A phenylalanine on a strand of the target, the beta subunit of phenylalanine--tRNA ligase from a Verrucomicrobiota bacterium, lies amid a patch of aromatic and charged side chains. Facing it is a helical minibinder of 68 residues. Every structure and outcome described here is a model's prediction, not an experimental result.

Target sequence: MAVLKQTSPTQVPAAPKESPATFREVGKFPAISRDIAMIVAEDLTHERIWDVIWHPTEPLLERVDFFDLFAGTEIREGKKSLAYRLTYRDRSRTLTSEEVNAAHAKIRERLRSDLCAELRE

Starting binder sequence: QYIFDERDREEYIRLFIERFFEFRERLIERLFKNGEYTYETIEKLYKNMEAYFELFMETYYRQFKRHQ

Structure prediction before any mutation:
């Protein structure tokens, strides 16, 4: 069976529509995301993880999402592997990678120290 | 305080569906990579999919409440 293109696009000039002369959209500053992948005790609750991530609050941290659950051959008995995505943003300016990495490192350290999490790179 | 936003709810449902199927595909590949079809492997599939759903939904609810 032959497949043929039998139509050409028909282009109709659109009449200009009046556009607002002023569009006062305040630009949204970009967010930067960093992931945390960690191995934790199987009985560790999401509530504990959530609380450690948010307390004390990093001012730049805007959002925390569950990213992935790892059930793999490298998981030791009594352990589970979790990944979260942390999104950083400041509504008044663009963030540098350096300041985001600093905030992220504080959260990673809390997870390691308070929850005995084994963090992946 | 709960805020109903149809667009946010629809987007979240779409995201869940995409992520859940992607997770399932990766999970199946990991669990059955050697062609081992055992009750233990099937039970792990089930438990991990259930855990994924629970974690995804709990994260959504906590994130939603925080942005009230």
């Amino acid at each position: 069976m032959a497949v043929l293109k039998q139509t050409s696009p028909t282009q109709v000039p659109a009449a200009p529509k009046e556009s607002p002369a002023t569009f006062r959209e305040v630009g949204k500053f970009p967010a930067i995301s960093r992931d945390i992948a960690m191995i934790v005790a199987e009985d560790l609750t999401h509530e504990r993880i959530w609380d450690v991530i948010w307390h004390p609050t990093e001012p730049l941290l805007e959002r925390v999402d569950f990213f992935d659950l790892f059930a793999g051959t490298e998981i030791r008995e009594g352990k589970k592997s979790l990944a979260y995505r942390l999104t950083y943003r400041d509504r008044s300016r663009t963030l540098t990678s350096e300041e985001v990495n600093a905030a992220h490192a504080k959260i990673r350290e809390r997870l390691r120290s308070d929850l005995c999490a084994e963090l992946r790179e | 305080q709960y805020i109903f936003d149809e667009r946010d709810r629809e987007e979240y449902i779409r995201l869940f569906i995409e992520r859940f199927f992607e997770f399932r595909e990766r999970l199946i590949e990991r669990l059955f990579k050697n062609g081992e079809y055992t009750y233990e492997t099937i039970e792990k599939l089930y438990k991990n999919m259930e855990a994924y759903f629970e974690l995804f939904m709990e994260t959504y609810y906590r994130q939603f409440k925080r942005h009230q």

That phenylalanine is F66. The binder's second helix lies across it and the target's H46 and W50, while its first helix meets the target's D68, L69 and F70. The starting design serves as the current lead until a variant beats it.

The predicted affinity conferred by Y to F at position 52, R to L at position 62 and R to K at position 66 exceeds that of the current lead. All sit on the second helix. Y52 rested against the target's F66; without the hydroxyl, F52 also reaches F67 and L69, a greasy setting suited to a plain ring. L62 keeps the arginine's contacts with the target's E47 and W50 and adds H46, while K66 stays on the target's W54. No mutation can be credited alone, and all three carry forward.

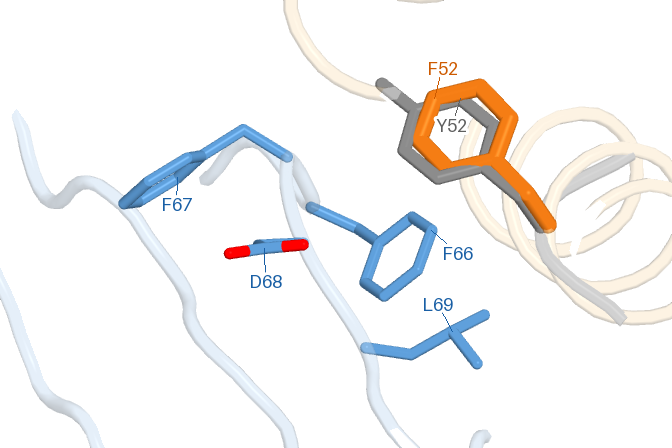
Y to F at position 52 near the target's F66, F67, D68 and L69, with the old side chain gray, the new one orange and target residues blue. Here and below, any dashes link polar atoms that lie close in one sampled model; a bond that most other predictions lack is treated as absent in the text.

With R to F at position 26, the binder is predicted to be far looser than the current lead. From the first helix, R26 forms a salt bridge with the target's D68 and a hydrogen bond to the backbone of F67. Phenylalanine can make neither, which probably explains why the model can no longer place the binder reliably.

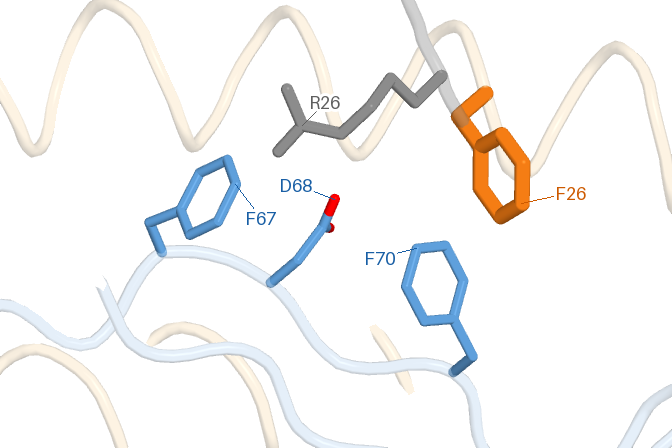
R to F at position 26, beside the target's F67, D68 and F70.

Given A to M at position 51, F to L at position 52 and L to F at position 55, the binder underperforms the current lead in the prediction. These second-helix residues covered the target's H46, F66, F67 and L69. The replacements remain hydrophobic, so shape may be the trouble, but the pose is uncertain and the blame cannot be divided.

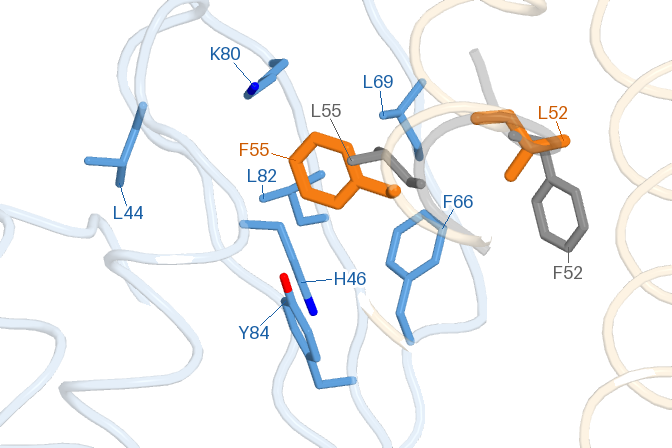
L to F at position 55 and F to L at position 52, with target residues including H46, F66 and L69.

By the model's reckoning, the variant with E to F at position 10, F to I at position 56 and E to K at position 58 is a weaker binder than the current lead. E10 had no steady partner, F56 grazed the target's F66, and E58 leaned on its H46. Losing a ring or reversing a charge could each matter, but no dependable pose emerges to tell us which.

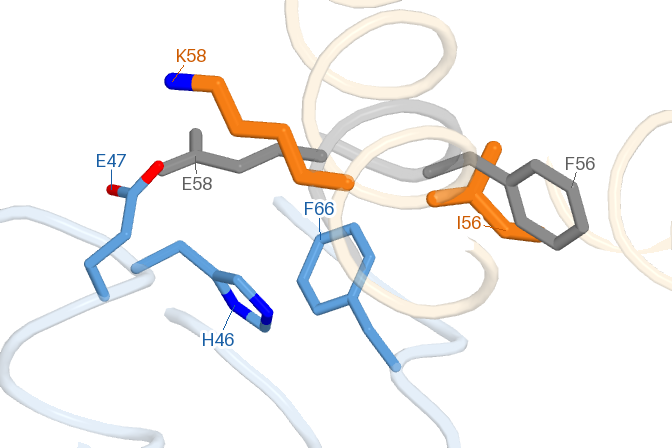
E to K at position 58 and F to I at position 56, near the target's H46, E47 and F66.

The mutation A to L at position 51 is predicted to be roughly affinity-neutral. Like alanine, leucine rests on the target's L69, though the pose shifts and the binder's T59 now touches the target's W50. The extra bulk seems tolerated without reward, and alanine stays.

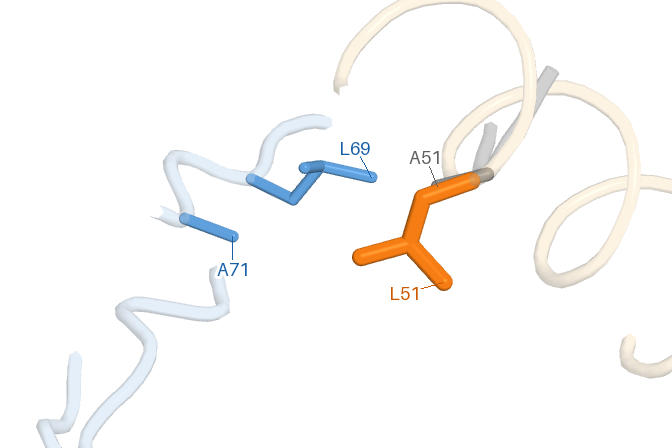
A to L at position 51, next to the target's L69 and A71.

The computed affinity with E to H at position 10 about equals that of the current lead. The pose moves, but neither side chain at this first-helix position holds a steady contact with the target. The mutation is not kept.

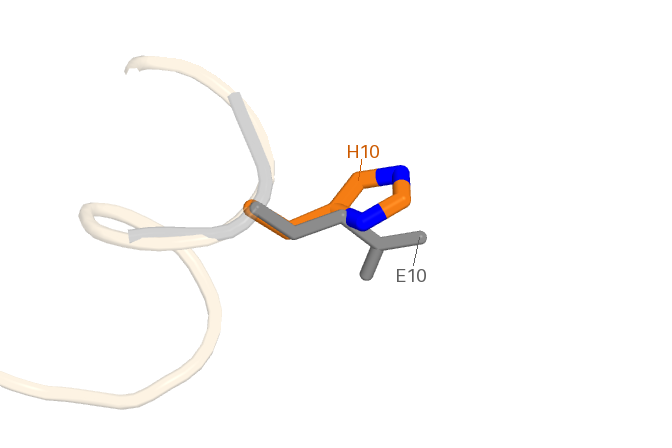
E to H at position 10, with no target residue close enough to draw.

When F to H at position 52 is evaluated, the result is a far looser predicted binder than the current lead. The phenyl ring lay against the target's F66, F67 and L69. Histidine is aromatic but smaller and polar, likely a poor match for that surface, and the model loses confidence in the pose.

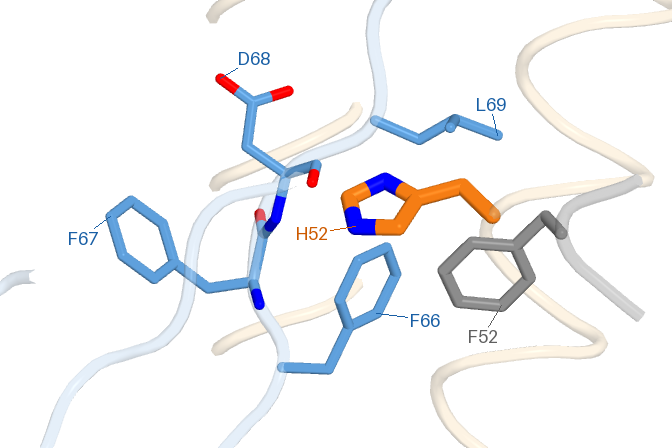
F to H at position 52, by the target's F66, F67, D68 and L69.

Assessed alone, F to L at position 52 leaves the binder greatly underperforming the current lead in the model, again without a trustworthy pose. Leucine is hydrophobic but has no flat face to offer the target's F66, F67 and L69. Taken with tyrosine and histidine, this suggests that the position favors a six-membered aromatic ring.

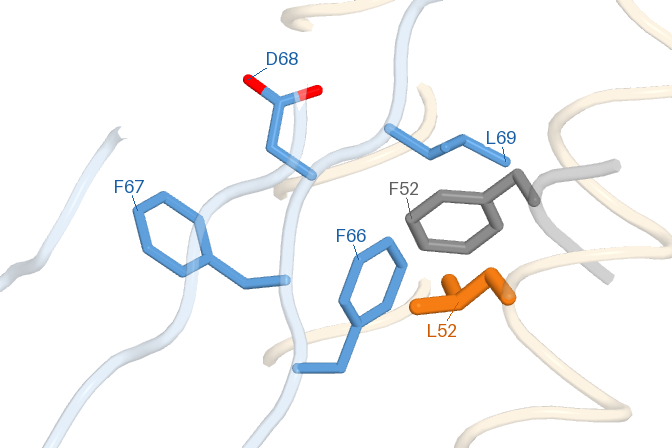
F to L at position 52, by the target's F66, F67, D68 and L69.

The model rates the variant with E to I at position 10, R to T at position 26 and L to V at position 31 a weaker binder than the current lead, and its placement is unclear. Threonine is too short and uncharged to replace the arginine's bridge to the target's D68, and valine has less reach than leucine toward its F70. Position 10 had no steady contact to lose. The missing arginine is a plausible cause, though not isolated here.

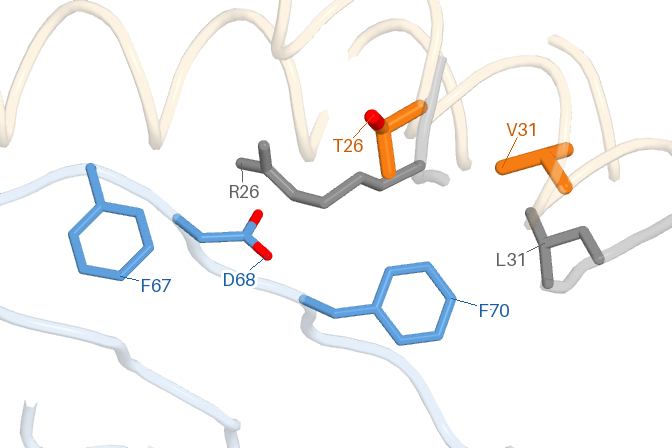
R to T at position 26 and L to V at position 31, near the target's F67, D68 and F70.

The mutation L to F at position 31 is classed by the model as affinity-reducing. L31, on the first helix, sits against the target's F70. A larger, stiffer ring may not fit there, although no reliable pose is available to confirm this.

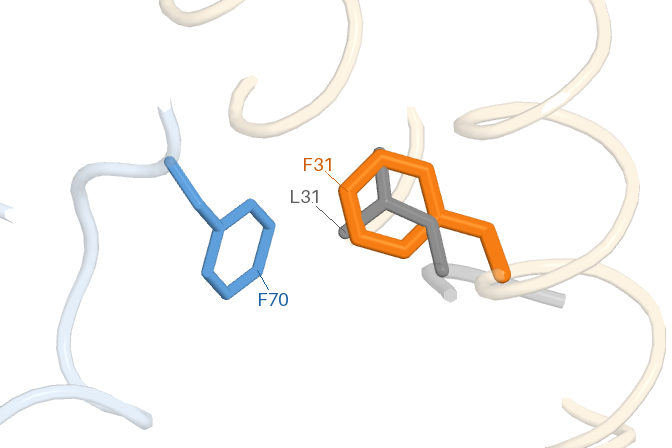
L to F at position 31 beside the target's F70, with the variant laid onto the earlier pose.

The affinity expected from K to R at position 44 is about equal to that of the current lead. On the second helix, lysine hydrogen-bonded to T73 in a target loop. Arginine instead bonds to the backbone of A71 and forms a salt bridge with E74. The exchange of polar partners brings no clear gain, so the lead is unchanged.

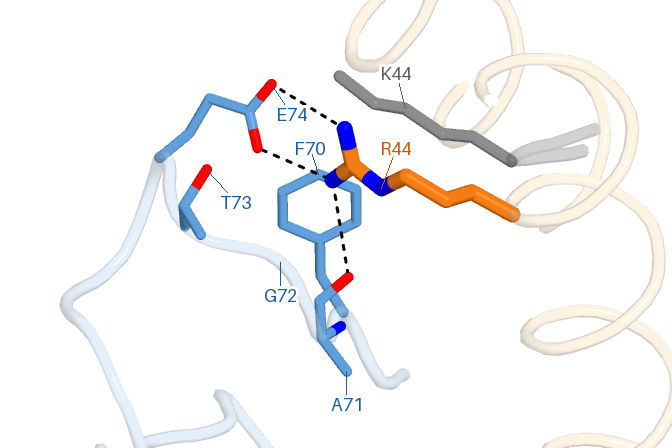
K to R at position 44, alongside the target's F70, A71, G72, T73 and E74.

Combining L to W at position 15, R to K at position 30 and L to I at position 31 gives a binder predicted to be far looser than the current lead. On the first helix, L15 brushed the target's R63 and D65, R30 paired with D68 and bonded to the backbone of L69, and both R30 and L31 lay on F70. Tryptophan adds bulk, lysine offers fewer hydrogen bonds and isoleucine branches differently. The binder has no convincing placement, and any of these could be responsible.

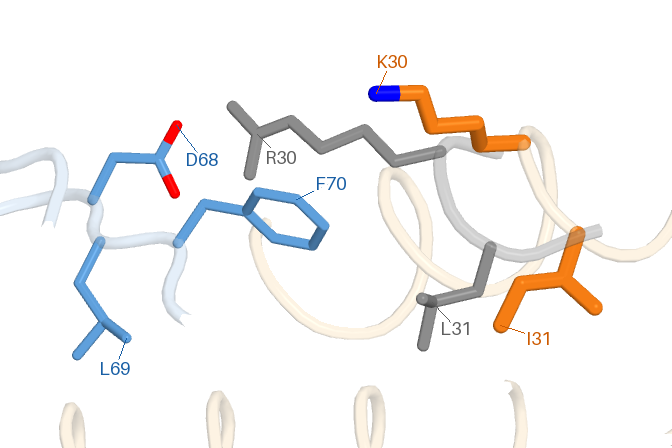
R to K at position 30 and L to I at position 31 near the target's D68, L69 and F70, with the variant laid onto the earlier pose.

With T to H at position 59, the binder is predicted to far outperform the current lead. Threonine, on the second helix, hydrogen-bonded to the target's H46 and touched F66. Histidine keeps both interactions, extends to W50, V64, D65 and Y84, and hydrogen-bonds to the backbone of V64 and F66. Its ring seems to fill an aromatic hollow while its nitrogens satisfy polar groups there. This variant becomes the current lead.

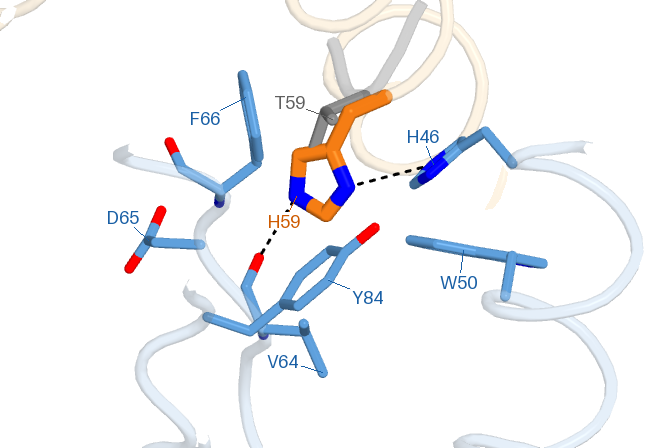
T to H at position 59, among the target's H46, W50, V64, D65, F66 and Y84.

By the model's estimate, the variant with K to E at position 44 is a stronger binder than the current lead. In that lead, lysine forms a salt bridge with the target's E74. Glutamate gives this up and only skims G72 and T73, and the binder's H59 loses its bond to the backbone of the target's F66. The contacts do not explain the gain, but E44 carries forward.

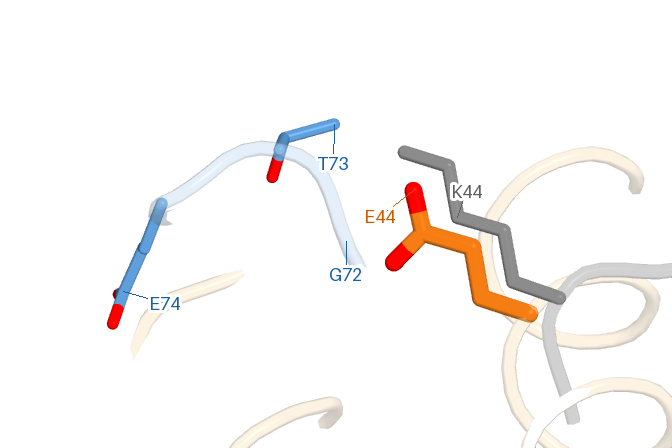
K to E at position 44, near the target's G72, T73 and E74.

The mutation L to V at position 55 is computed to be affinity-reducing. Valine still touches the target's H46 and F66, but the binder's H59 loses Y84, its Y60 loses a hydrogen bond to D65, and its E58 comes close to the like-charged E47. The shorter side chain may let the helix settle less favorably, so leucine stays.

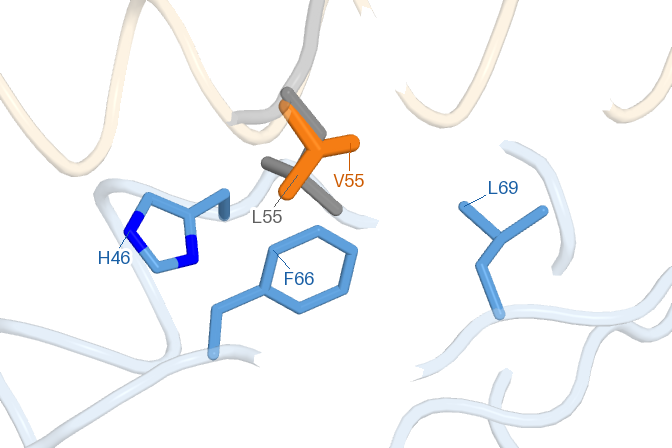
L to V at position 55 by the target's H46, F66 and L69, with the old binder laid onto the new pose.

The modelled affinity with R to K at position 24 roughly matches that of the current lead. Neither residue at this first-helix position steadily touches the target, and the charge is preserved. Arginine is retained.

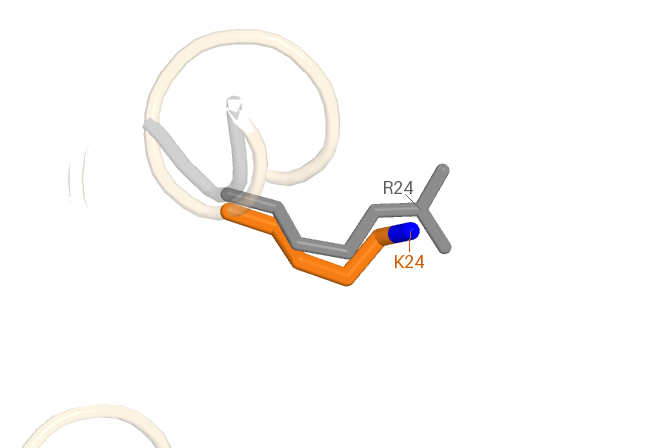
R to K at position 24, with no target residue close enough to draw.

The best design overall carries E44, F52, H59, L62 and K66. It is predicted to bind far better than the start, with a confidently modelled interface.

Final binder sequence: QYIFDERDREEYIRLFIERFFEFRERLIERLFKNGEYTYETIEELYKNMEAFFELFMEHYYLQFKKHQ

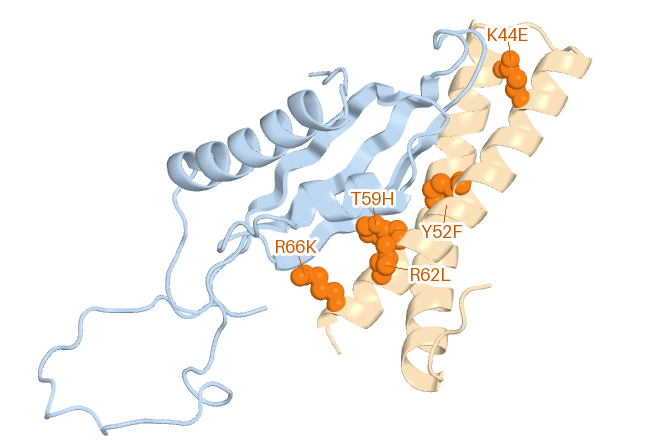
The final complex, with the target pale blue, the binder pale orange and side chains that differ from the start as orange spheres.

The predictions favor a binder that surrounds the target's F66 with well-fitted side chains: a phenyl ring at position 52, leucine at 55, and histidine at 59, which also reaches the target's H46, W50, Y84 and the backbone of V64. On the first helix, they favor arginine at 26 to pair with the target's D68 and leucine at 31 against its F70. L62 and K66 cover the target's W50 and W54, though their individual worth is untested. Glutamate is preferred to lysine at 44 for reasons that remain unclear, while the single mutations tried at 10, 24 and 51 matter little. The models argue against histidine or leucine at 52, shortening 55 to valine, putting phenylalanine at 31, and giving up the arginine at 26.